Side-chain swaps in a nanobody against an L7Ae-like protein

The nanobody covered a surface of strands, a helix and adjoining loops on the ribosome-associated L7Ae-like protein from Clostridiaceae. This surface had a hydrophobic centre and a rim of acidic and basic side chains. All structures and effects described here came from computational prediction, and none was confirmed by experiment.

Target sequence: MPEGDNQRVVGIKQTLKALKKYECKVVYIAKEADKHLVQPIIDLAESKAIEIVYMDTMKELGEFCRIDVGAAAALELK

Starting nanobody: QVQLQESGGGLVQPGGSLRLSCAASGTTRGFRYAGWYRQAPGKERELVASIDSVDRTFYAESVEGRFTISRDNVKNTLYLQMNSLKPEDTAMYYCRDYVSDSWGQGTQVTVSS

Modelled complex:
């Protein structure tokens, strides 16, 4: 396996879609995001025992994930 | 409940070094996604360094090359090695566990002649 990054998915809809289709390593959630929109991601990740990493802001999430933009949710694939 | 306790802060001269520790209790998994933050008087709290489950790290530009985040999950401890300290590094330093969304109470670092 190459060193470095697992494949990343960014965005609420894309993250939820990936959770349904693939084996996932970790989900990132920005706490400032609309709770209504991210709750389905949280619920599904919890049901699959996937770790959830909480960041305060979308900007912080983007920085932590080393992506160019802020995001409400993101995910790393296994 | 995960509880975090920082230690290792203190008064140090410019150019000096300190190693901060953050002990976690109430967990069997240790630190998997974690970071250090700091807050100087009158400023917003800022991310200093973070580490993920495979040792990928992030550093604020102001500390890159001088600070090193690490962990020892046998001891459930997160570390921040701070070298070449500057007066601008003076702040209260906090550790954070992103998985439990927990914060420590902070340890003061003061860099002064």
């Amino acid at each position: 396996m190459p060193e470095g990054d697992n494949q990343r998915v960014v965005g609420i809809k894309q993250t939820l879609k990936a959770l349904k289709k693939y084996e996932c390593k970790v989900v990132y959630i920005a706490k400032e995001a609309d709770k209504h929109l991210v709750q389905p991601i949280i619920d599904l990740a919890e049901s699959k025992a996937i770790e959830i990493v909480y960041m305060d802001t979308m900007k912080e999430l983007g920085e932590f994930c080393r992506i160019d933009v802020g995001a409400a949710a993101a995910l790393e694939l296994k | 409940q995960v509880q975090l306790q920082e230690s290792g802060g203190g008064l140090v001269q410019p150019g000096g070094s300190l190693r901060l520790s953050c002990a976690a209790s109430g967990t069997t998994r240790g630190f998997r996604y974690a970071g250090w933050y700091r807050q100087a008087p009158g400023k917003e709290r800022e991310l200093v360094a973070s580490i993920d489950s495979v040792d990928r790290t992030f550093y604020a530009e102001s500390v890159e090359g001088r600070f090193t985040i690490s962990r020892d999950n046998v001891k459930n401890t997160l570390y921040l090695q701070m070298n070449s300290l500057k007066p601008e590094d003076t702040a209260m330093y906090y550790c954070r566990d992103y998985v439990s969304d927990s914060w420590g109470q902070g340890t003061q670092v003061t860099v002064s002649s």

Numbering ran sequentially along each chain, with no antibody scheme applied. In the starting model, binder Y33 and Y98 lay over the centre, formed by target V26, V53, M55 and F64, while charged residues from the three binding loops (CDR1 to CDR3) reached the rim. Each variant was made from the running best, initially the starting design, and compared with it.

R32K, in CDR1, had a negative predicted effect. The binder's arginine had both rested against target E51 and formed a salt bridge with it. Lysine kept the salt bridge but lost the packing, which suggested that the broad, flat end of arginine contributed something beyond its charge.

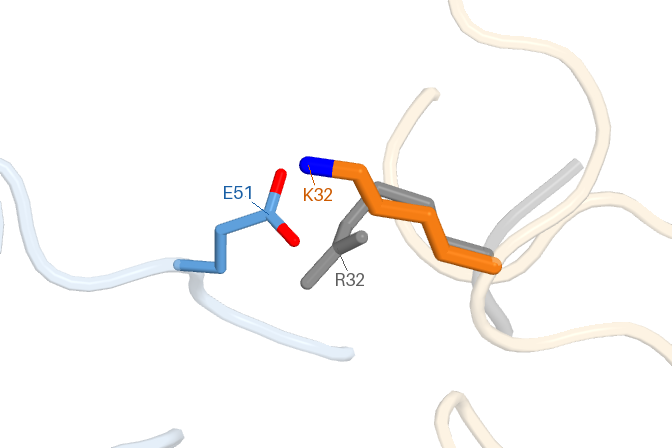
R32K beside target E51, with the old side chain in gray, the new one in orange and the target in blue. Only one of the repeated predictions is pictured each time, with dashes for its possible hydrogen bonds; only those that persist from model to model count as bonds in the text.

For Y33I, also in CDR1, the predicted effect was neutral. Isoleucine still touched target V26 and F64, and exchanged target V53 for Y28. Binder D52, S53 and F58 gained contacts with target R8, E76 and E63, respectively, while binder R32 lost its packing against target E51, and binder Y37 and R96 lost their polar links to target E60. Gains and losses may have cancelled, and tyrosine was retained.

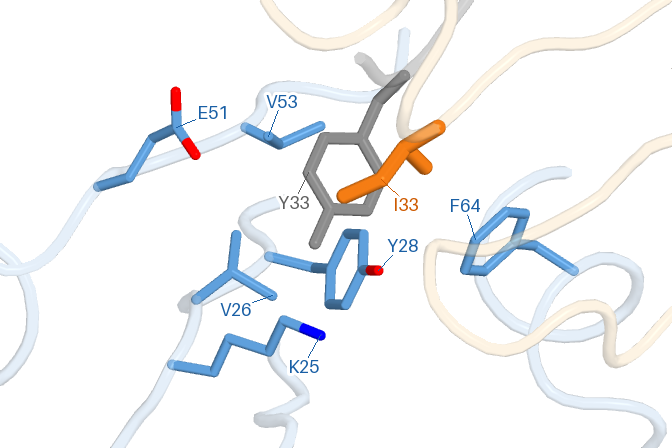
Y33I among target V26, Y28, V53 and F64.

The CDR3 swap D101W produced a strongly negative predicted effect. Aspartate had lain against target K31 and Y54 and paired with the lysine's charge, despite the nearby acidic target D56. With tryptophan, the nanobody could not be placed reliably. Loss of the salt bridge, the bulk of the ring or both could have been responsible.

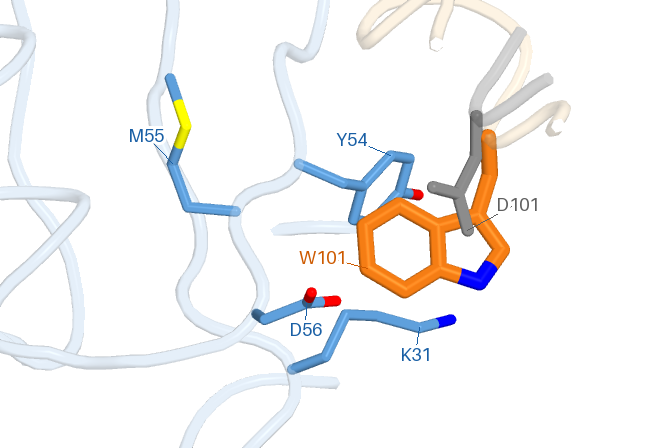
D101W with target K31, Y54, M55 and D56.

V99R changed the same loop, and its predicted effect was also strongly negative. Valine had only grazed the target stretch from E51 to Y54, and the arginine variant gave no dependable binding arrangement. A long, charged side chain may have been hard to fit beside binder Y98, whose backbone was hydrogen-bonded to that of target Y54.

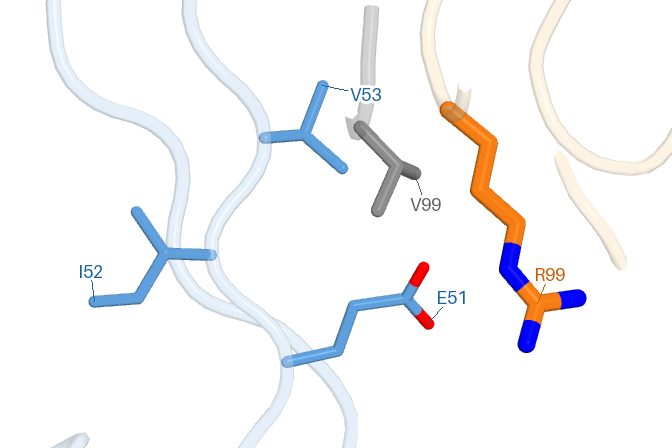
V99R next to target E51, I52 and V53.

With I51V, in CDR2, the prediction was essentially unchanged. Both side chains made only glancing contact with target F64, so removing a methyl group altered little at the interface. Binder D101 no longer sat close to the like charge of target D56, but this brought no evident benefit, and the swap was not kept.

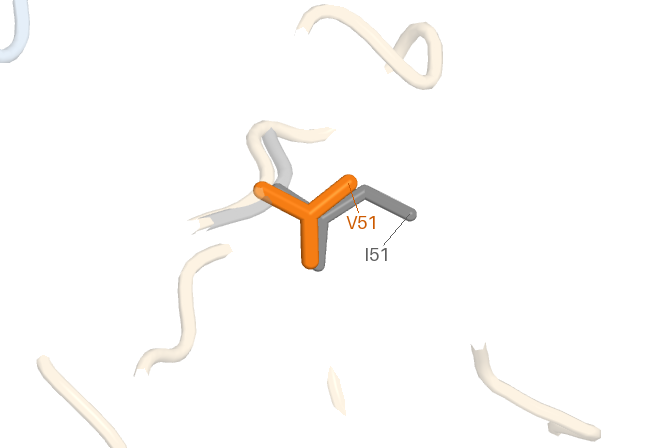
I51V, with no target residue near enough to be drawn.

The predicted effect of R32S in CDR1 was negative. Serine lacked the reach and charge with which arginine had engaged target E51, a plausible cause of the decline. The modelled complex was too uncertain to show what serine did instead.

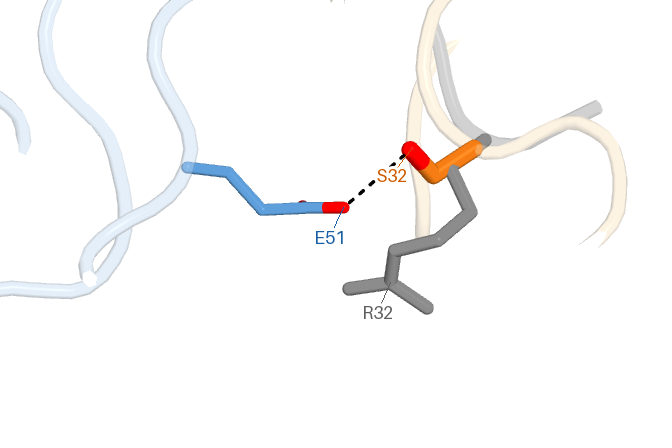
R32S shown with target E51.

R32V, at the same position, came out strongly negative in the prediction. A short, branched hydrophobic residue could not replace the salt bridge to target E51, and no trustworthy placement emerged. The contacts did not explain why valine fared worse than serine, but all three replacements pointed to a preference for arginine.

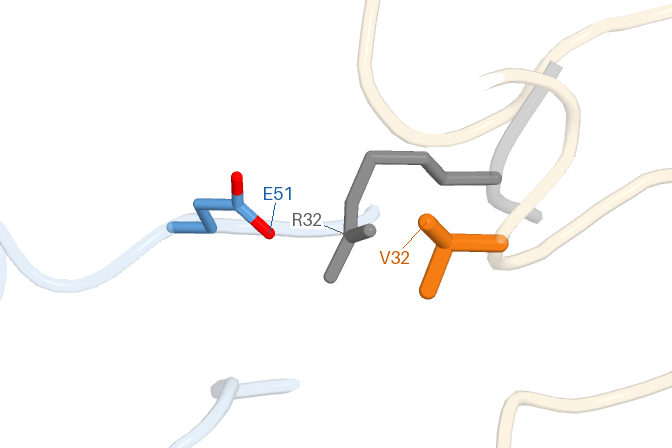
R32V shown with target E51.

Y33M in CDR1 had a large negative predicted effect. The tyrosine ring had covered target V26, V53 and F64, whereas methionine left the nanobody's position unresolved. Since isoleucine had been tolerated, an aromatic ring did not seem essential. Methionine may have been too flexible to present a firm shape to this patch.

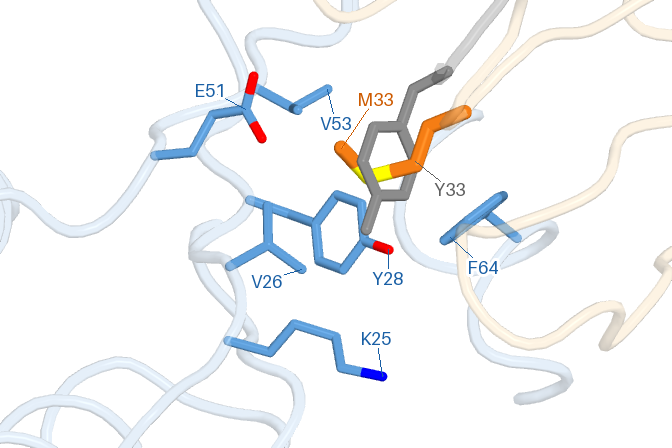
Y33M among target V26, Y28, V53 and F64.

In CDR2, R56Y gave a negative predicted effect. Arginine had formed salt bridges with target D5 and E76. Tyrosine gave these up to lean against target R66, and neighbouring binder T57 lost its backbone hydrogen bond to that residue. The new packing apparently did not repay the lost polar contacts.

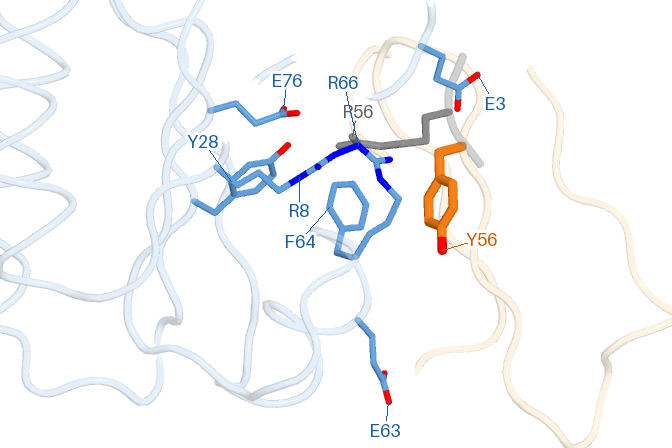
R56Y with target residues including R8, R66 and E76.

For V54D, also in CDR2, the predicted effect was positive. Valine had merely brushed target K25, while aspartate formed a salt bridge with it. The new carboxylate also lay near the like charge of target E76, but pairing with the lysine seemed to outweigh that cost. This variant became the running best.

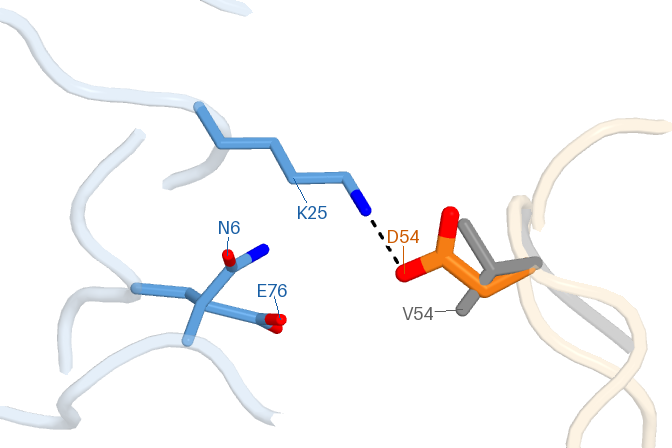
V54D near target N6, K25 and E76.

S50E, made in CDR2 on the V54D background, had a strongly negative predicted effect. Glutamate sat against target F64 as serine had, and binder F58 gained packing with target R66. Those contacts alone did not account for the drop. One likely cost was holding a larger, charged group against a hydrophobic ring, where it would have less access to water.

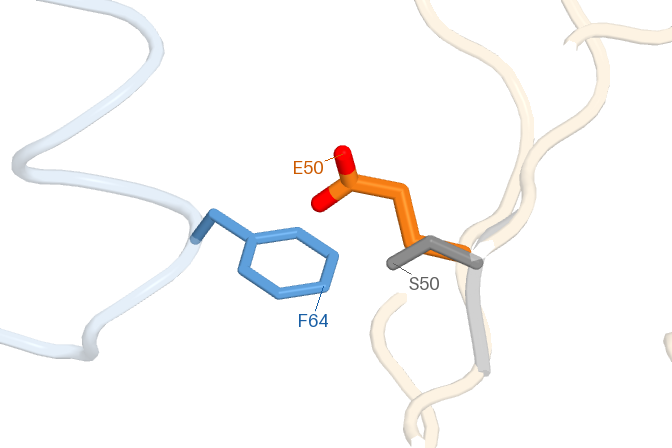
S50E beside target F64.

Lengthening a CDR2 side chain with D52E was negative in its predicted effect. Aspartate had rested on target F64. Glutamate instead formed salt bridges with target R8 and R66 and approached the acidic target E76, while binder R45 gained a salt bridge with target D56. The added ion pairs apparently counted for less than the fit of the shorter residue.

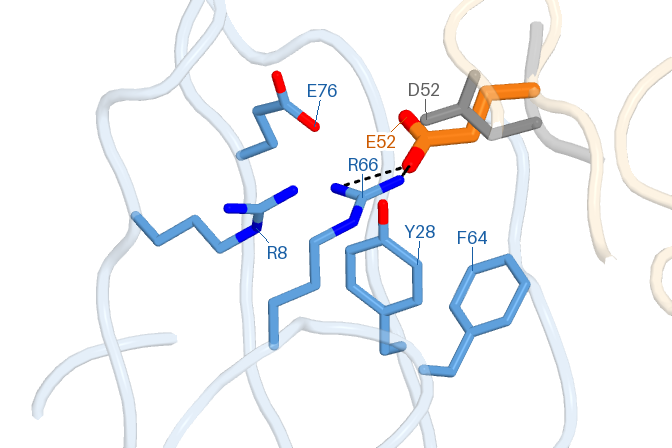
D52E with target R8, Y28, F64, R66 and E76.

The CDR1 variant Y33N showed a strongly negative predicted effect. In the running best, tyrosine touched target V26, E51, V53 and F64, but with asparagine no reliable complex was obtained. A small polar amide was probably a poor cover for this largely hydrophobic patch, where only isoleucine had matched tyrosine.

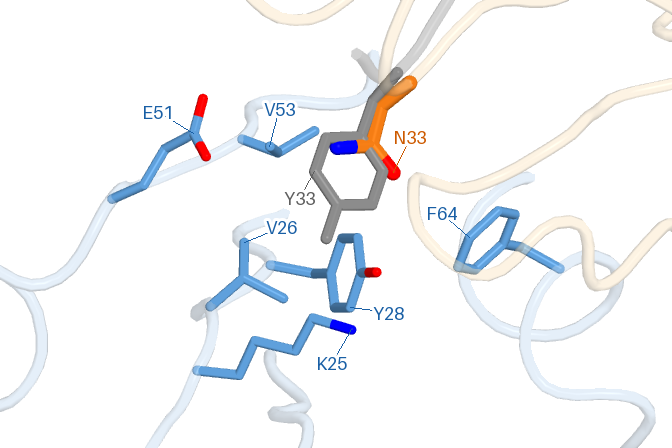
Y33N among target V26, E51, V53 and F64.

G30S, in CDR1, made no appreciable difference to the prediction. Neither glycine nor serine was in consistent contact with the target, and the loop seemed to accommodate a small side chain there. The running best kept its glycine.

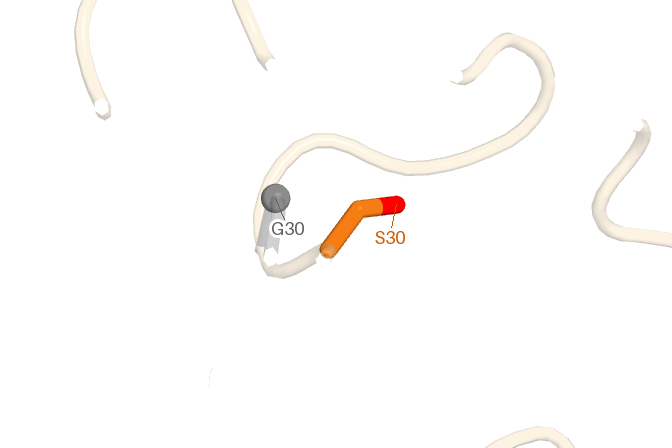
G30S, with no target residue within drawing distance.

A negative predicted effect followed from D52Y in CDR2. Tyrosine preserved the packing against target F64 and added a hydrogen bond to its backbone, and binder D54 was no longer close to target E76. These changes looked favourable, so the contacts left the result unexplained.

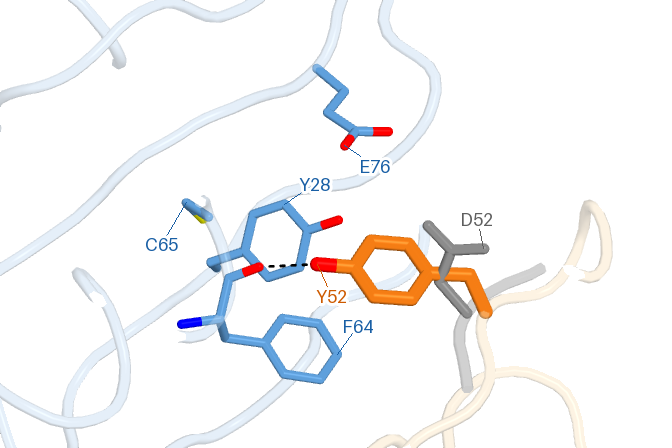
D52Y with target Y28, F64, C65 and E76.

D52N likewise had a negative predicted effect. Asparagine, nearly the same size as aspartate but uncharged, held no lasting contact with the target. Binder Y33 also lost touch with target F64, although the like-charge approach of binder D54 to target E76 disappeared. Together with the glutamate and tyrosine variants, this suggested that both the short length and the charge of aspartate helped seat the loop.

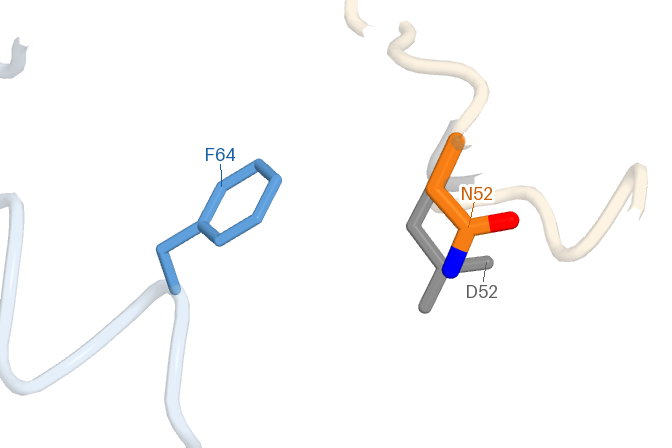
D52N beside target F64.

For the CDR2 swap S50I, the predicted effect was large and negative. Isoleucine still met target F64, but the nanobody shifted on the target. Binder D52, R56 and F58 picked up contacts with target K25, G4 and F64, respectively, and some like-charge pairs separated, while binder Y33 came away from target F64. Since a charged and a hydrophobic replacement had both fared badly, limited room was the simplest inference.

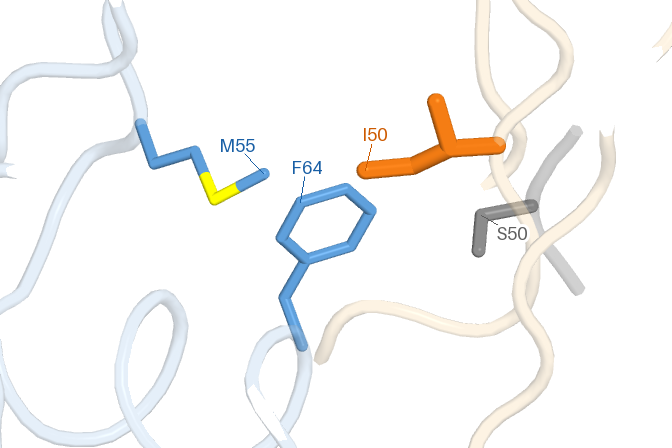
S50I next to target M55 and F64.

F58R, in CDR2, had a positive predicted effect. Phenylalanine had made no persistent contact, whereas arginine lay along target E63 and R66 and donated a hydrogen bond to the E63 backbone. In the binder's framework, R45 gained a salt bridge with target D56. These additions apparently outweighed the positive charge of nearby target R66, and the swap was carried forward.

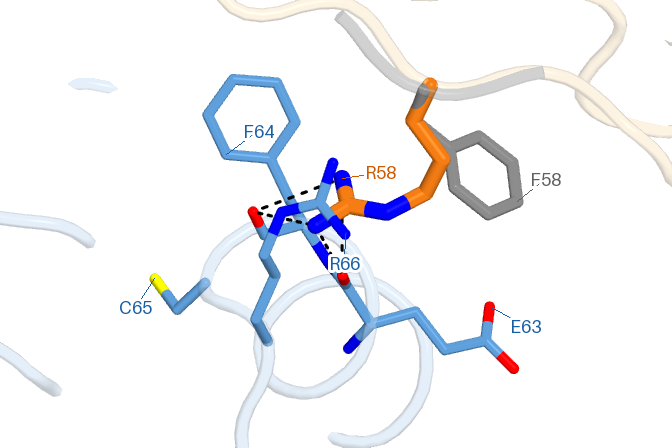
F58R with target E63, F64, C65 and R66.

The best design overall was V54D/F58R. Its predicted effect relative to the starting nanobody was strongly positive, and its interface was modelled with confidence.

Final nanobody: QVQLQESGGGLVQPGGSLRLSCAASGTTRGFRYAGWYRQAPGKERELVASIDSDDRTRYAESVEGRFTISRDNVKNTLYLQMNSLKPEDTAMYYCRDYVSDSWGQGTQVTVSS

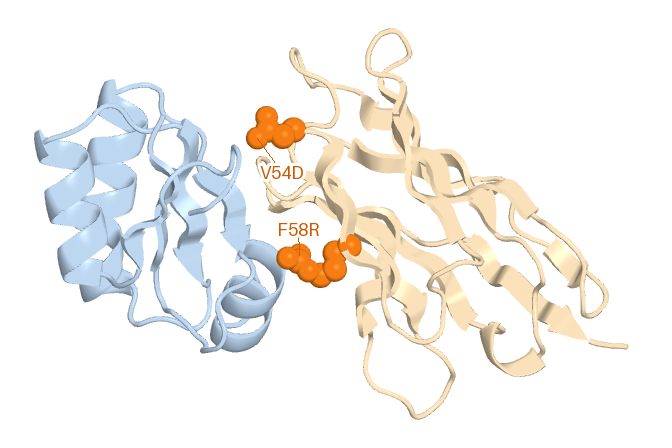
The whole final complex, with the target in pale blue, the binder in pale orange and the V54D/F58R side chains as orange spheres.

The predictions favoured a binder that covered the target's hydrophobic centre with firm, well-fitting side chains: tyrosine or isoleucine at binder position 33, with a small serine at 50 and aspartate at 52 beside target F64. Binder Y98 also covered the centre, and binder Y37 and R96 engaged target E60, although no swap tested these three. At the rim, the predictions favoured binder R32 against target E51, binder D54 against target K25, binder R56 against target D5 and E76, binder R58 along target E63, and binder D101 against target K31. They disfavoured larger residues at binder position 50, methionine or asparagine at 33, arginine at 99, and the replacement of salt-bridging side chains with uncharged ones. Extra contacts alone did not ensure a better prediction. Both gains came from giving a scarcely engaged CDR2 position a charged side chain with a polar partner on the rim, while leaving the central packing intact.